User: The target is a bacterial HTH araC/xylS-type domain-containing protein.

Target sequence: MLLSKSGDTLFNLADQEGRYGRIAAVLQEIHTNYSSTLNVADLANAANMSVSSFHTAFRNVTLESPIQYIKKVRLNKGRELICFQGKRVNEAADMVGYSSAAQFSREFKRQFNLAPKDAAHQAA

Starting nanobody binder, numbered sequentially: EVQLQASGGGLVQPGGSLRLSCAASGITISLYEMSWYRQAPGKQREVVATIFVDGITEYQDSVEGRFTISRDMAKNTVYLQMNSLKPEDTAVYFCNAESVLTIGKEYWGQGTQVTVSS

The predicted pose of the binder on its target:
Amino acid sequence: MLLSKSGDTLFNLADQEGRYGRIAAVLQEIHTNYSSTLNVADLANAANMSVSSFHTAFRNVTLESPIQYIKKVRLNKGRELICFQGKRVNEAADMVGYSSAAQFSREFKRQFNLAPKDAAHQAA
Amino acid sequence: EVQLQASGGGLVQPGGSLRLSCAASGITISLYEMSWYRQAPGKQREVVATIFVDGITEYQDSVEGRFTISRDMAKNTVYLQMNSLKPEDTAVYFCNAESVLTIGKEYWGQGTQVTVSS
Repeated sequence: MLLSKSGDTLFNLADQEGRYGRIAAVLQEIHTNYSSTLNVADLANAANMSVSSFHTAFRNVTLESPIQYIKKVRLNKGRELICFQGKRVNEAADMVGYSSAAQFSREFKRQFNLAPKDAAHQAA
Repeated sequence: EVQLQASGGGLVQPGGSLRLSCAASGITISLYEMSWYRQAPGKQREVVATIFVDGITEYQDSVEGRFTISRDMAKNTVYLQMNSLKPEDTAVYFCNAESVLTIGKEYWGQGTQVTVSS
């Protein structure tokens, strides 16, 4: 019950903080479970938002779409597996939740401007 | 069955324009991140332009200001307007849809050839 002498303004601020708190909870879920099957519609539902509202709120917080953000998390972990744990490219792709090594490699290169095999070579 | 029907390619002189179309069936494009990719001979497929669910667009640096991605929800179709075409834009162009329901689940159209030469 968020009532005030200014009414609508304080209610709107409290509503915005609730939405951003729900986005923060979604971000924690993503960082905890990035390698599992994640579904953007399920994340939006968990935030009590439509898919459209979720995309807007998520981008306002992170400056990225939900799909871009999740892929960035997965690709950063994939790079760590390849560069610091010596995993093969196909193995790293699978470990971070990609079902296609070809998609992983394409998106890895997009993110880091370097193919996964070349990243492994540089770390050696 | 999901189908992405890409069309509009062709032969054009440098400085010319083409408009690619990607008509989708089996999905509603408003629930997908829609992209155009291109693949030149001997090169890897690369993203050219993306339109996100919220309508925001992103472009590869080499095409920004020359190419415009758009969508028509009523026709369930995504477009790529390509202006000021250069020989280095010569490639097979592919339409891609990535589901917001299952991350990493994507659909591809067959390519359409764009050739820029004098």

Model: Every structure and outcome here is a computed prediction, not a laboratory measurement.

User: Round 1 makes Ile56Tyr in the binder's CDR2 and Leu101Glu in CDR3. Is binding tighter or looser?

Model: Tighter, as predicted. Tyr56 lies against target Arg59, as isoleucine does, and its ring may suit the flat, charged arginine better. Glu101 loses leucine's backbone hydrogen bond to target Asn39 and only grazes the target. Neither mutation can be credited alone, and both enter the baseline.

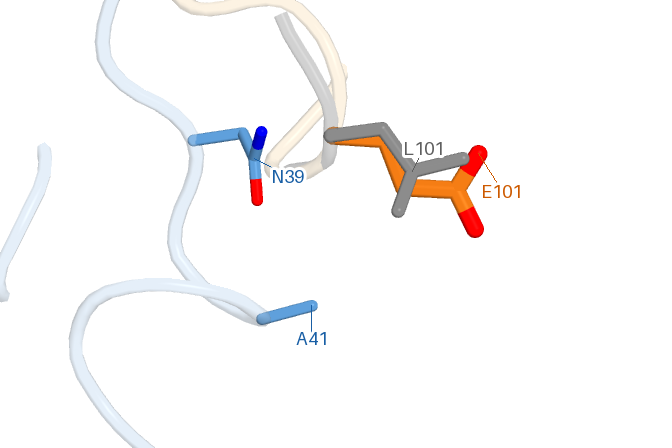
Leu101Glu near target Asn39 and Ala41, with the old side chain gray, the new one orange and target residues blue. These views use one predicted model apiece and draw its polar contacts as dashes; the text goes by what most predictions agree on, which may be fewer bonds.

User: Does Glu33Asp, in CDR1, enhance binding?

Model: No, it greatly reduces predicted binding. Glu33 hydrogen-bonds to target Ser65 and rests on target Ile67, whereas Asp33 merely brushes Ser65. The charge is the same, so reach probably matters: aspartate is one carbon shorter.

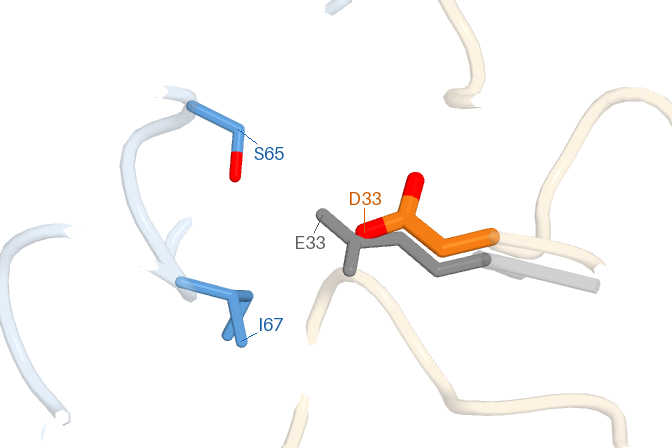
Glu33Asp with target Ser65 and Ile67.

User: Is Asp54Leu, in CDR2, likely to gain or lose affinity?

Model: It is predicted to lose a great deal. Asp54 forms a salt bridge with target Arg59, which leucine cannot do. The variant has no reliable modelled placement, suggesting that this charge pair helps anchor the loop.

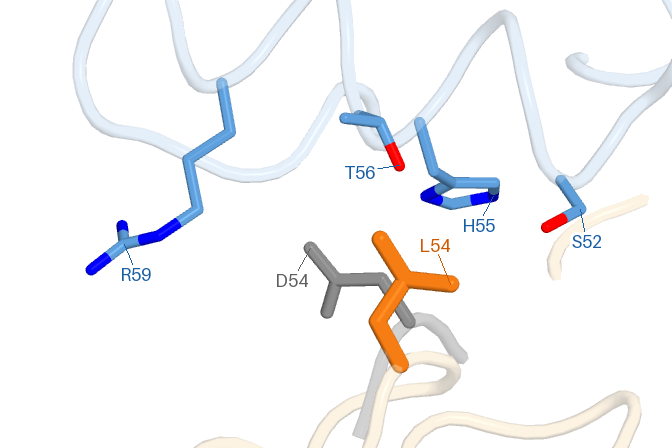
Asp54Leu with target Ser52, His55, Thr56 and Arg59.

User: Is binding lower or higher after Tyr56Gly?

Model: Lower, in the prediction. Glycine has no side chain to cover target Arg59, and binder Trp108 also loses contact with target Arg106. The ring's broad surface appears useful.

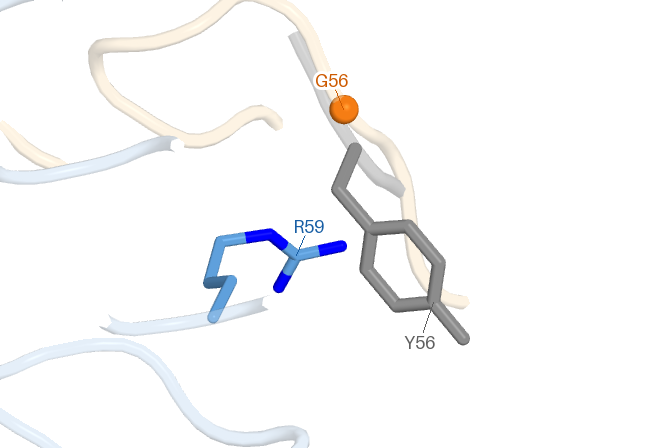
Tyr56Gly with target Arg59.

User: Is Glu106Asn, in CDR3, a gain or a loss?

Model: A predicted loss. Binder Glu106 forms a salt bridge with target Arg106 and leans on target Gln103, though it sits near the like-charged target Glu107. Asparagine gives up the bridge and scarcely meets Gln103 or Glu107. The attraction seems to outweigh the repulsion.

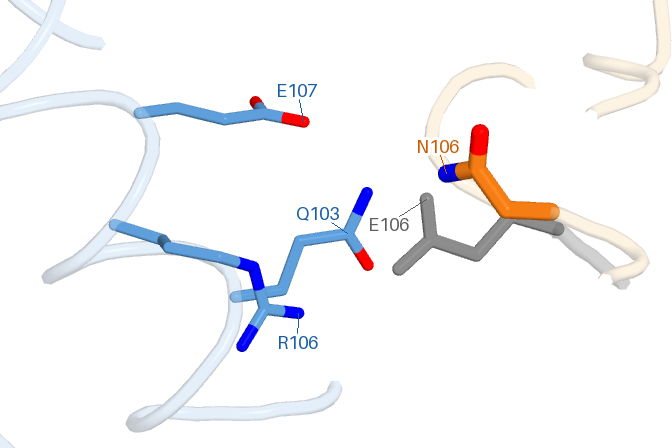
Glu106Asn with target Gln103, Arg106 and Glu107.

User: Does Glu98Lys, also in CDR3, make a tighter or looser binder?

Model: Far looser, by prediction, with no dependable docking. Glu98 pairs with target Lys71 and hydrogen-bonds to target Gln103. Lysine might suit nearby target Glu107, but it would face Lys71 with a like charge, which probably costs more.

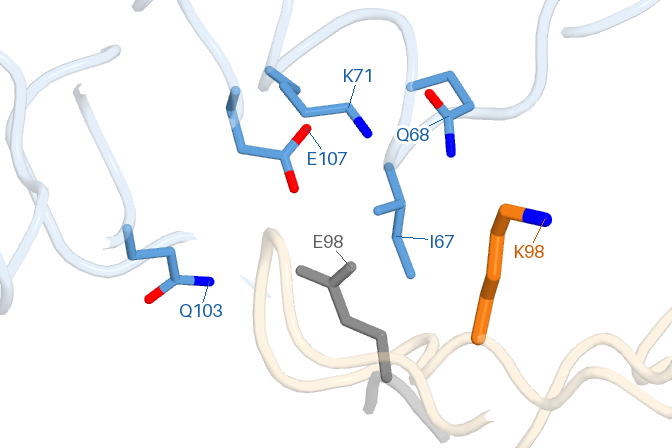
Glu98Lys with target Ile67, Gln68, Lys71, Gln103 and Glu107.

User: Does Glu101Tyr enhance binding?

Model: No, predicted binding is about the same. Where glutamate hardly engages, Tyr101 makes a backbone hydrogen bond to target Asn39 and touches target Ala41, while binder Trp108 leaves target Arg106. The position seems tolerant, and the baseline keeps Glu101.

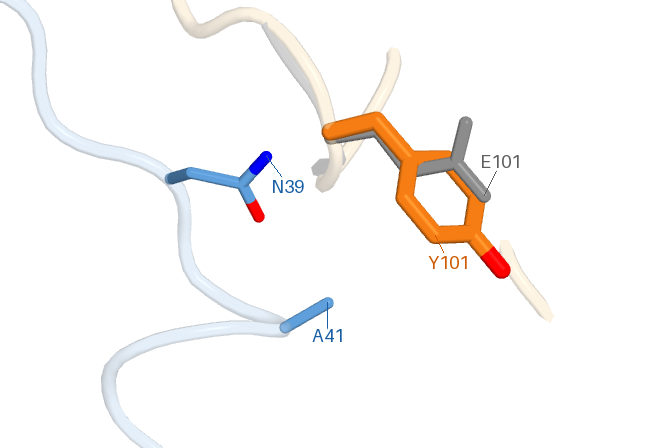
Glu101Tyr with target Asn39 and Ala41.

User: Are Asp54Asn and CDR3's Val100Ile together likely to gain or lose affinity?

Model: They are expected to lose it. Asn54 trades the bridge to target Arg59 for contact with target His55 and a hydrogen bond to target Thr56, while binder Glu58 picks up Arg59. Ile100 keeps valine's backbone bond to target Val40 and its packing against Val40 and Ile67. The missing charge is the likelier cause, though the pair leaves that unproven.

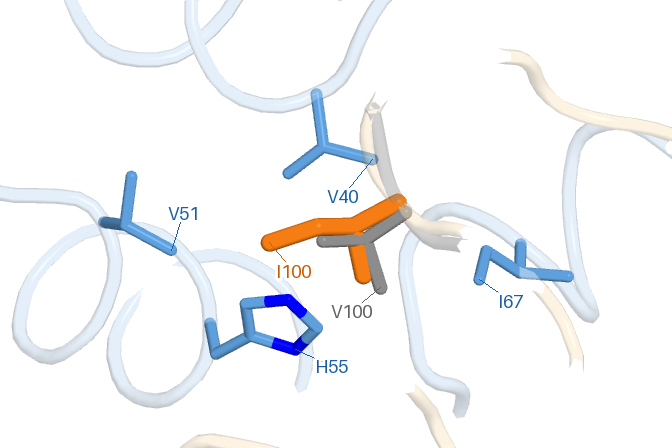
Val100Ile with target Val40, Val51, His55 and Ile67.

User: Is binding lower or higher after Phe52Val in CDR2 plus Ile103Gln in CDR3?

Model: Much lower, as modelled, and no convincing complex emerges. Phe52 covers target Arg59, Ser65 and Gln68, and Ile103 nestles against target Leu38 and Ile67. Shrinking the first and making the second polar could each spoil packing, so the blame cannot be divided.

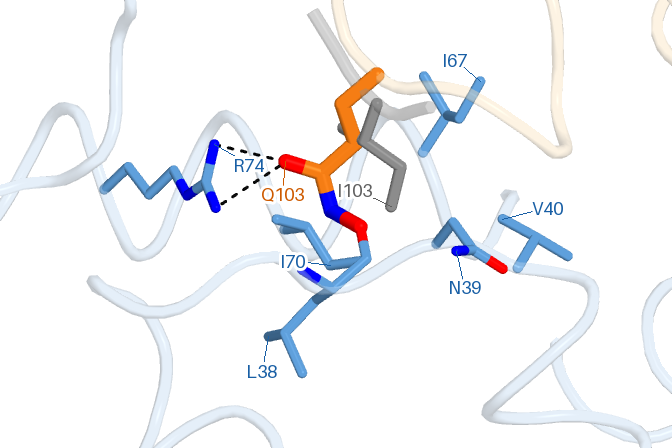
Ile103Gln with target Leu38, Asn39, Val40, Ile67, Ile70 and Arg74.

User: Is Val53Arg, in CDR2, a gain or a loss?

Model: A large predicted loss. Val53 sits against target His55, but with arginine the binder's position becomes uncertain. A long, positive side chain may fit poorly on a face that already carries target Arg59.

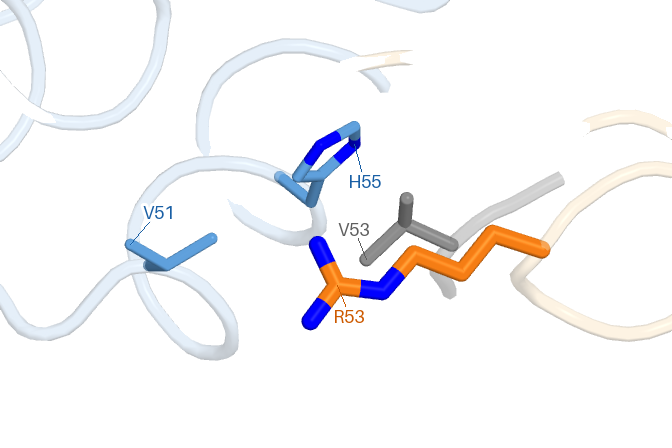
Val53Arg with target Val51 and His55.

User: Is Tyr56Glu tighter or looser?

Model: The prediction is far looser. The ring on target Arg59 is gone, and no trustworthy arrangement shows glutamate pairing with that arginine. Another acid near binder Asp54 and Glu58 may be unwelcome.

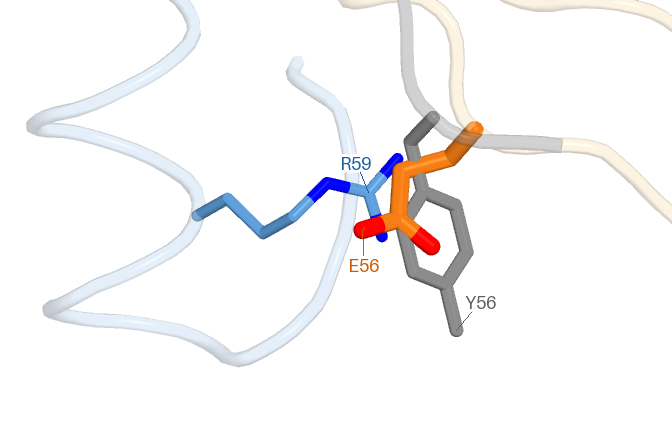
Tyr56Glu with target Arg59.

User: Does Tyr56Glu combined with Val53Ile enhance binding?

Model: No, it reduces predicted binding. Ile53 keeps the contact with target His55, and Glu56 lies on target Arg59 without a salt bridge. The loss is milder than with Tyr56Glu alone, so isoleucine may compensate somewhat, although it is untested beside Tyr56.

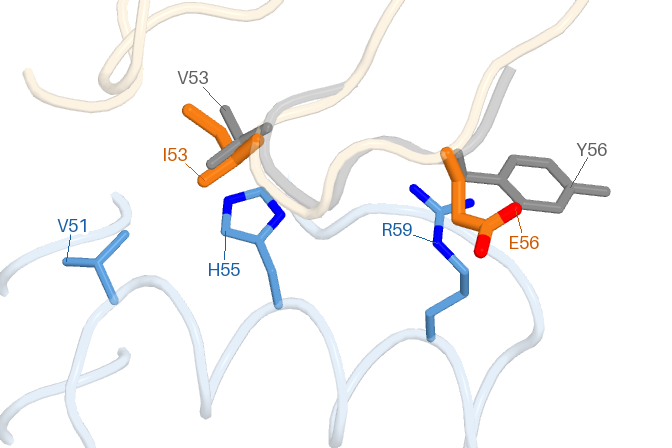
Val53Ile and Tyr56Glu with target Val51, His55 and Arg59.

User: Is Val100Tyr with Glu106His likely to gain or lose affinity?

Model: It is predicted to lose affinity. Tyr100 retains the backbone bond to target Val40 but exchanges target Ile67 for Ala41. His106 hydrogen-bonds to target Gln103 and Glu107, yet forfeits the bridge to target Arg106. That echoes Glu106Asn, though tyrosine may contribute too.

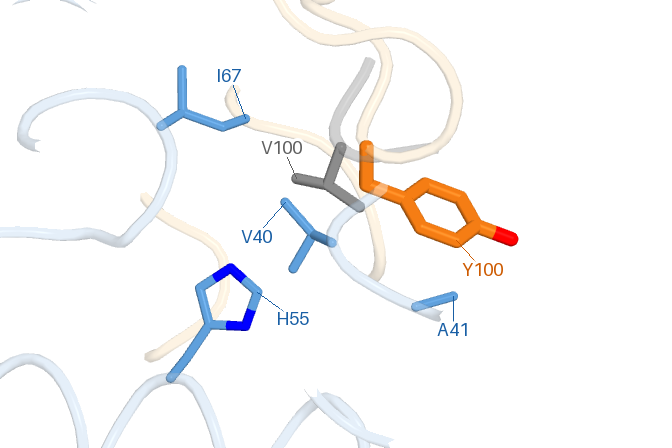
Val100Tyr with target Val40, Ala41, His55 and Ile67.

User: Is binding lower or higher after Tyr56Phe?

Model: Neither; it is computed to be essentially the same. Phenylalanine covers target Arg59 just as tyrosine does, implying that the ring matters and the hydroxyl adds little. The baseline keeps Tyr56.

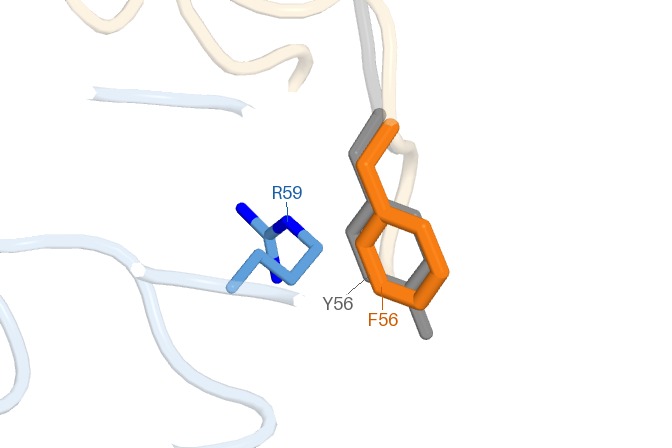
Tyr56Phe with target Arg59.

User: Is Val100Glu a gain or a loss?

Model: A large predicted gain. Glu100 preserves the backbone bond to target Val40 and the packing on Val40 and Ile67, and adds a hydrogen bond to target His55. Its carbon stem apparently stands in for valine while its tip reaches a polar partner. Binder Glu33 and Glu98 also bond to target Gln68, which binder Glu58 releases, and binder Ile103 gains a backbone bond to target Leu38. Glu100 joins the baseline.

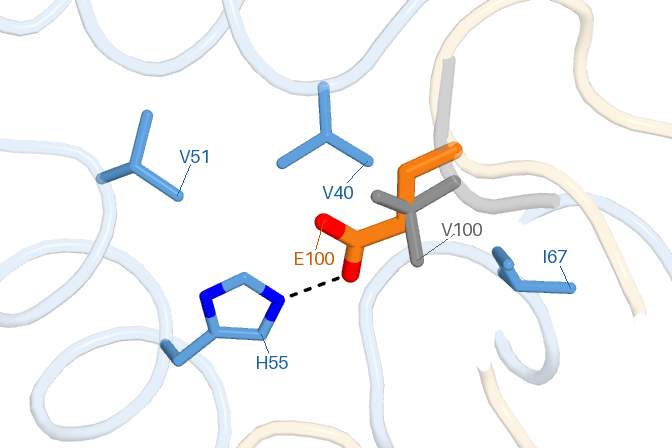
Val100Glu with target Val40, Val51, His55 and Ile67.

User: Is Glu100Val with Lys105Glu, both in CDR3, tighter or looser?

Model: Far looser, as predicted. Val100 touches target His55 without a hydrogen bond and loses its hold on target Val40 and Ile67. Binder Ile103 loses its backbone bonds to target Leu38 and Arg74. Position 105 makes no lasting contact with either side chain. Undoing Val100Glu could explain the drop, so the effect of Lys105Glu remains unclear.

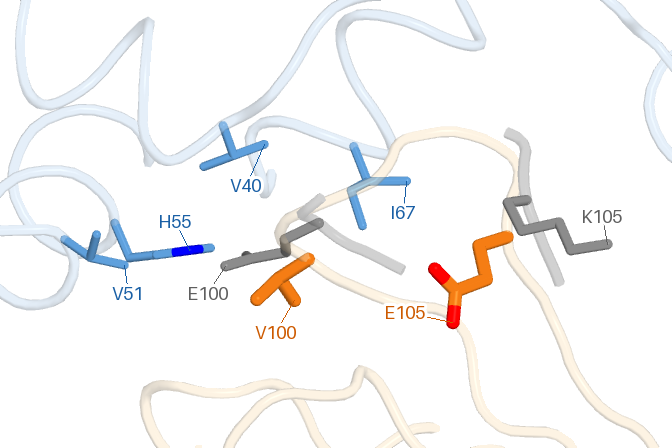
Glu100Val and Lys105Glu with target Val40, Val51, His55 and Ile67.

User: Does Tyr56Asp enhance binding?

Model: No, it sharply reduces predicted binding. Asp56 leaves target Arg59 and finds no stable partner. The interface rearranges, with binder Glu33 abandoning target Ser65 and Ile67 for Lys71, and binder Glu58 pairing with target Arg110. These new salt bridges evidently do not make up for the original fit.

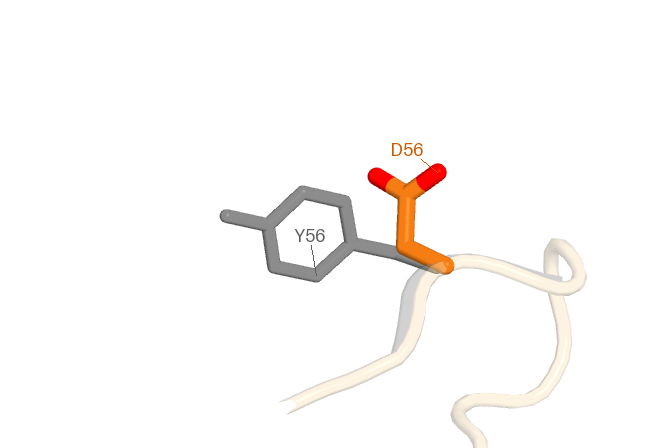
Tyr56Asp, with the old binder laid onto the new pose and no target residue close enough to draw.

User: Which design is best overall?

Model: The one carrying Ile56Tyr, Leu101Glu and Val100Glu. It is predicted to bind far better than the start, with a confidently modelled interface.

Final sequence: EVQLQASGGGLVQPGGSLRLSCAASGITISLYEMSWYRQAPGKQREVVATIFVDGYTEYQDSVEGRFTISRDMAKNTVYLQMNSLKPEDTAVYFCNAESEETIGKEYWGQGTQVTVSS

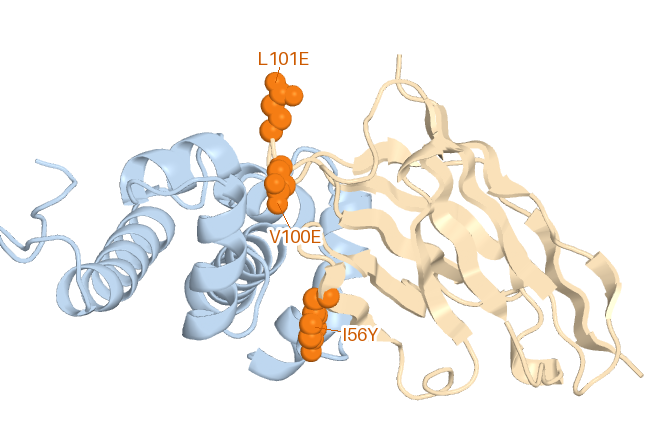
The whole final complex, with the target pale blue, the binder pale orange and side chains that differ from the start as orange spheres.

User: What does this target want from a binder?

Model: The predictions favor acids at binder positions 54, 98 and 106, facing target Arg59, Lys71 and Arg106. They favor glutamate at 33, long enough to reach target Ser65, and at 100, where it packs on target Val40 and Ile67 and bonds to His55. Position 56 does best with an aromatic ring against target Arg59, and 53 suits a compact hydrophobic side chain against target His55. Binder Phe52 and Ile103 look worth keeping for their packing, though they are tested only together, while 101 accepts glutamate or tyrosine.

The predictions disfavor shortening Glu33, removing or reversing the paired charges, arginine at 53, and glycine or an acid at 56. Even on this positively charged surface, an added acid appears to help only where it reaches a partner and preserves the packing.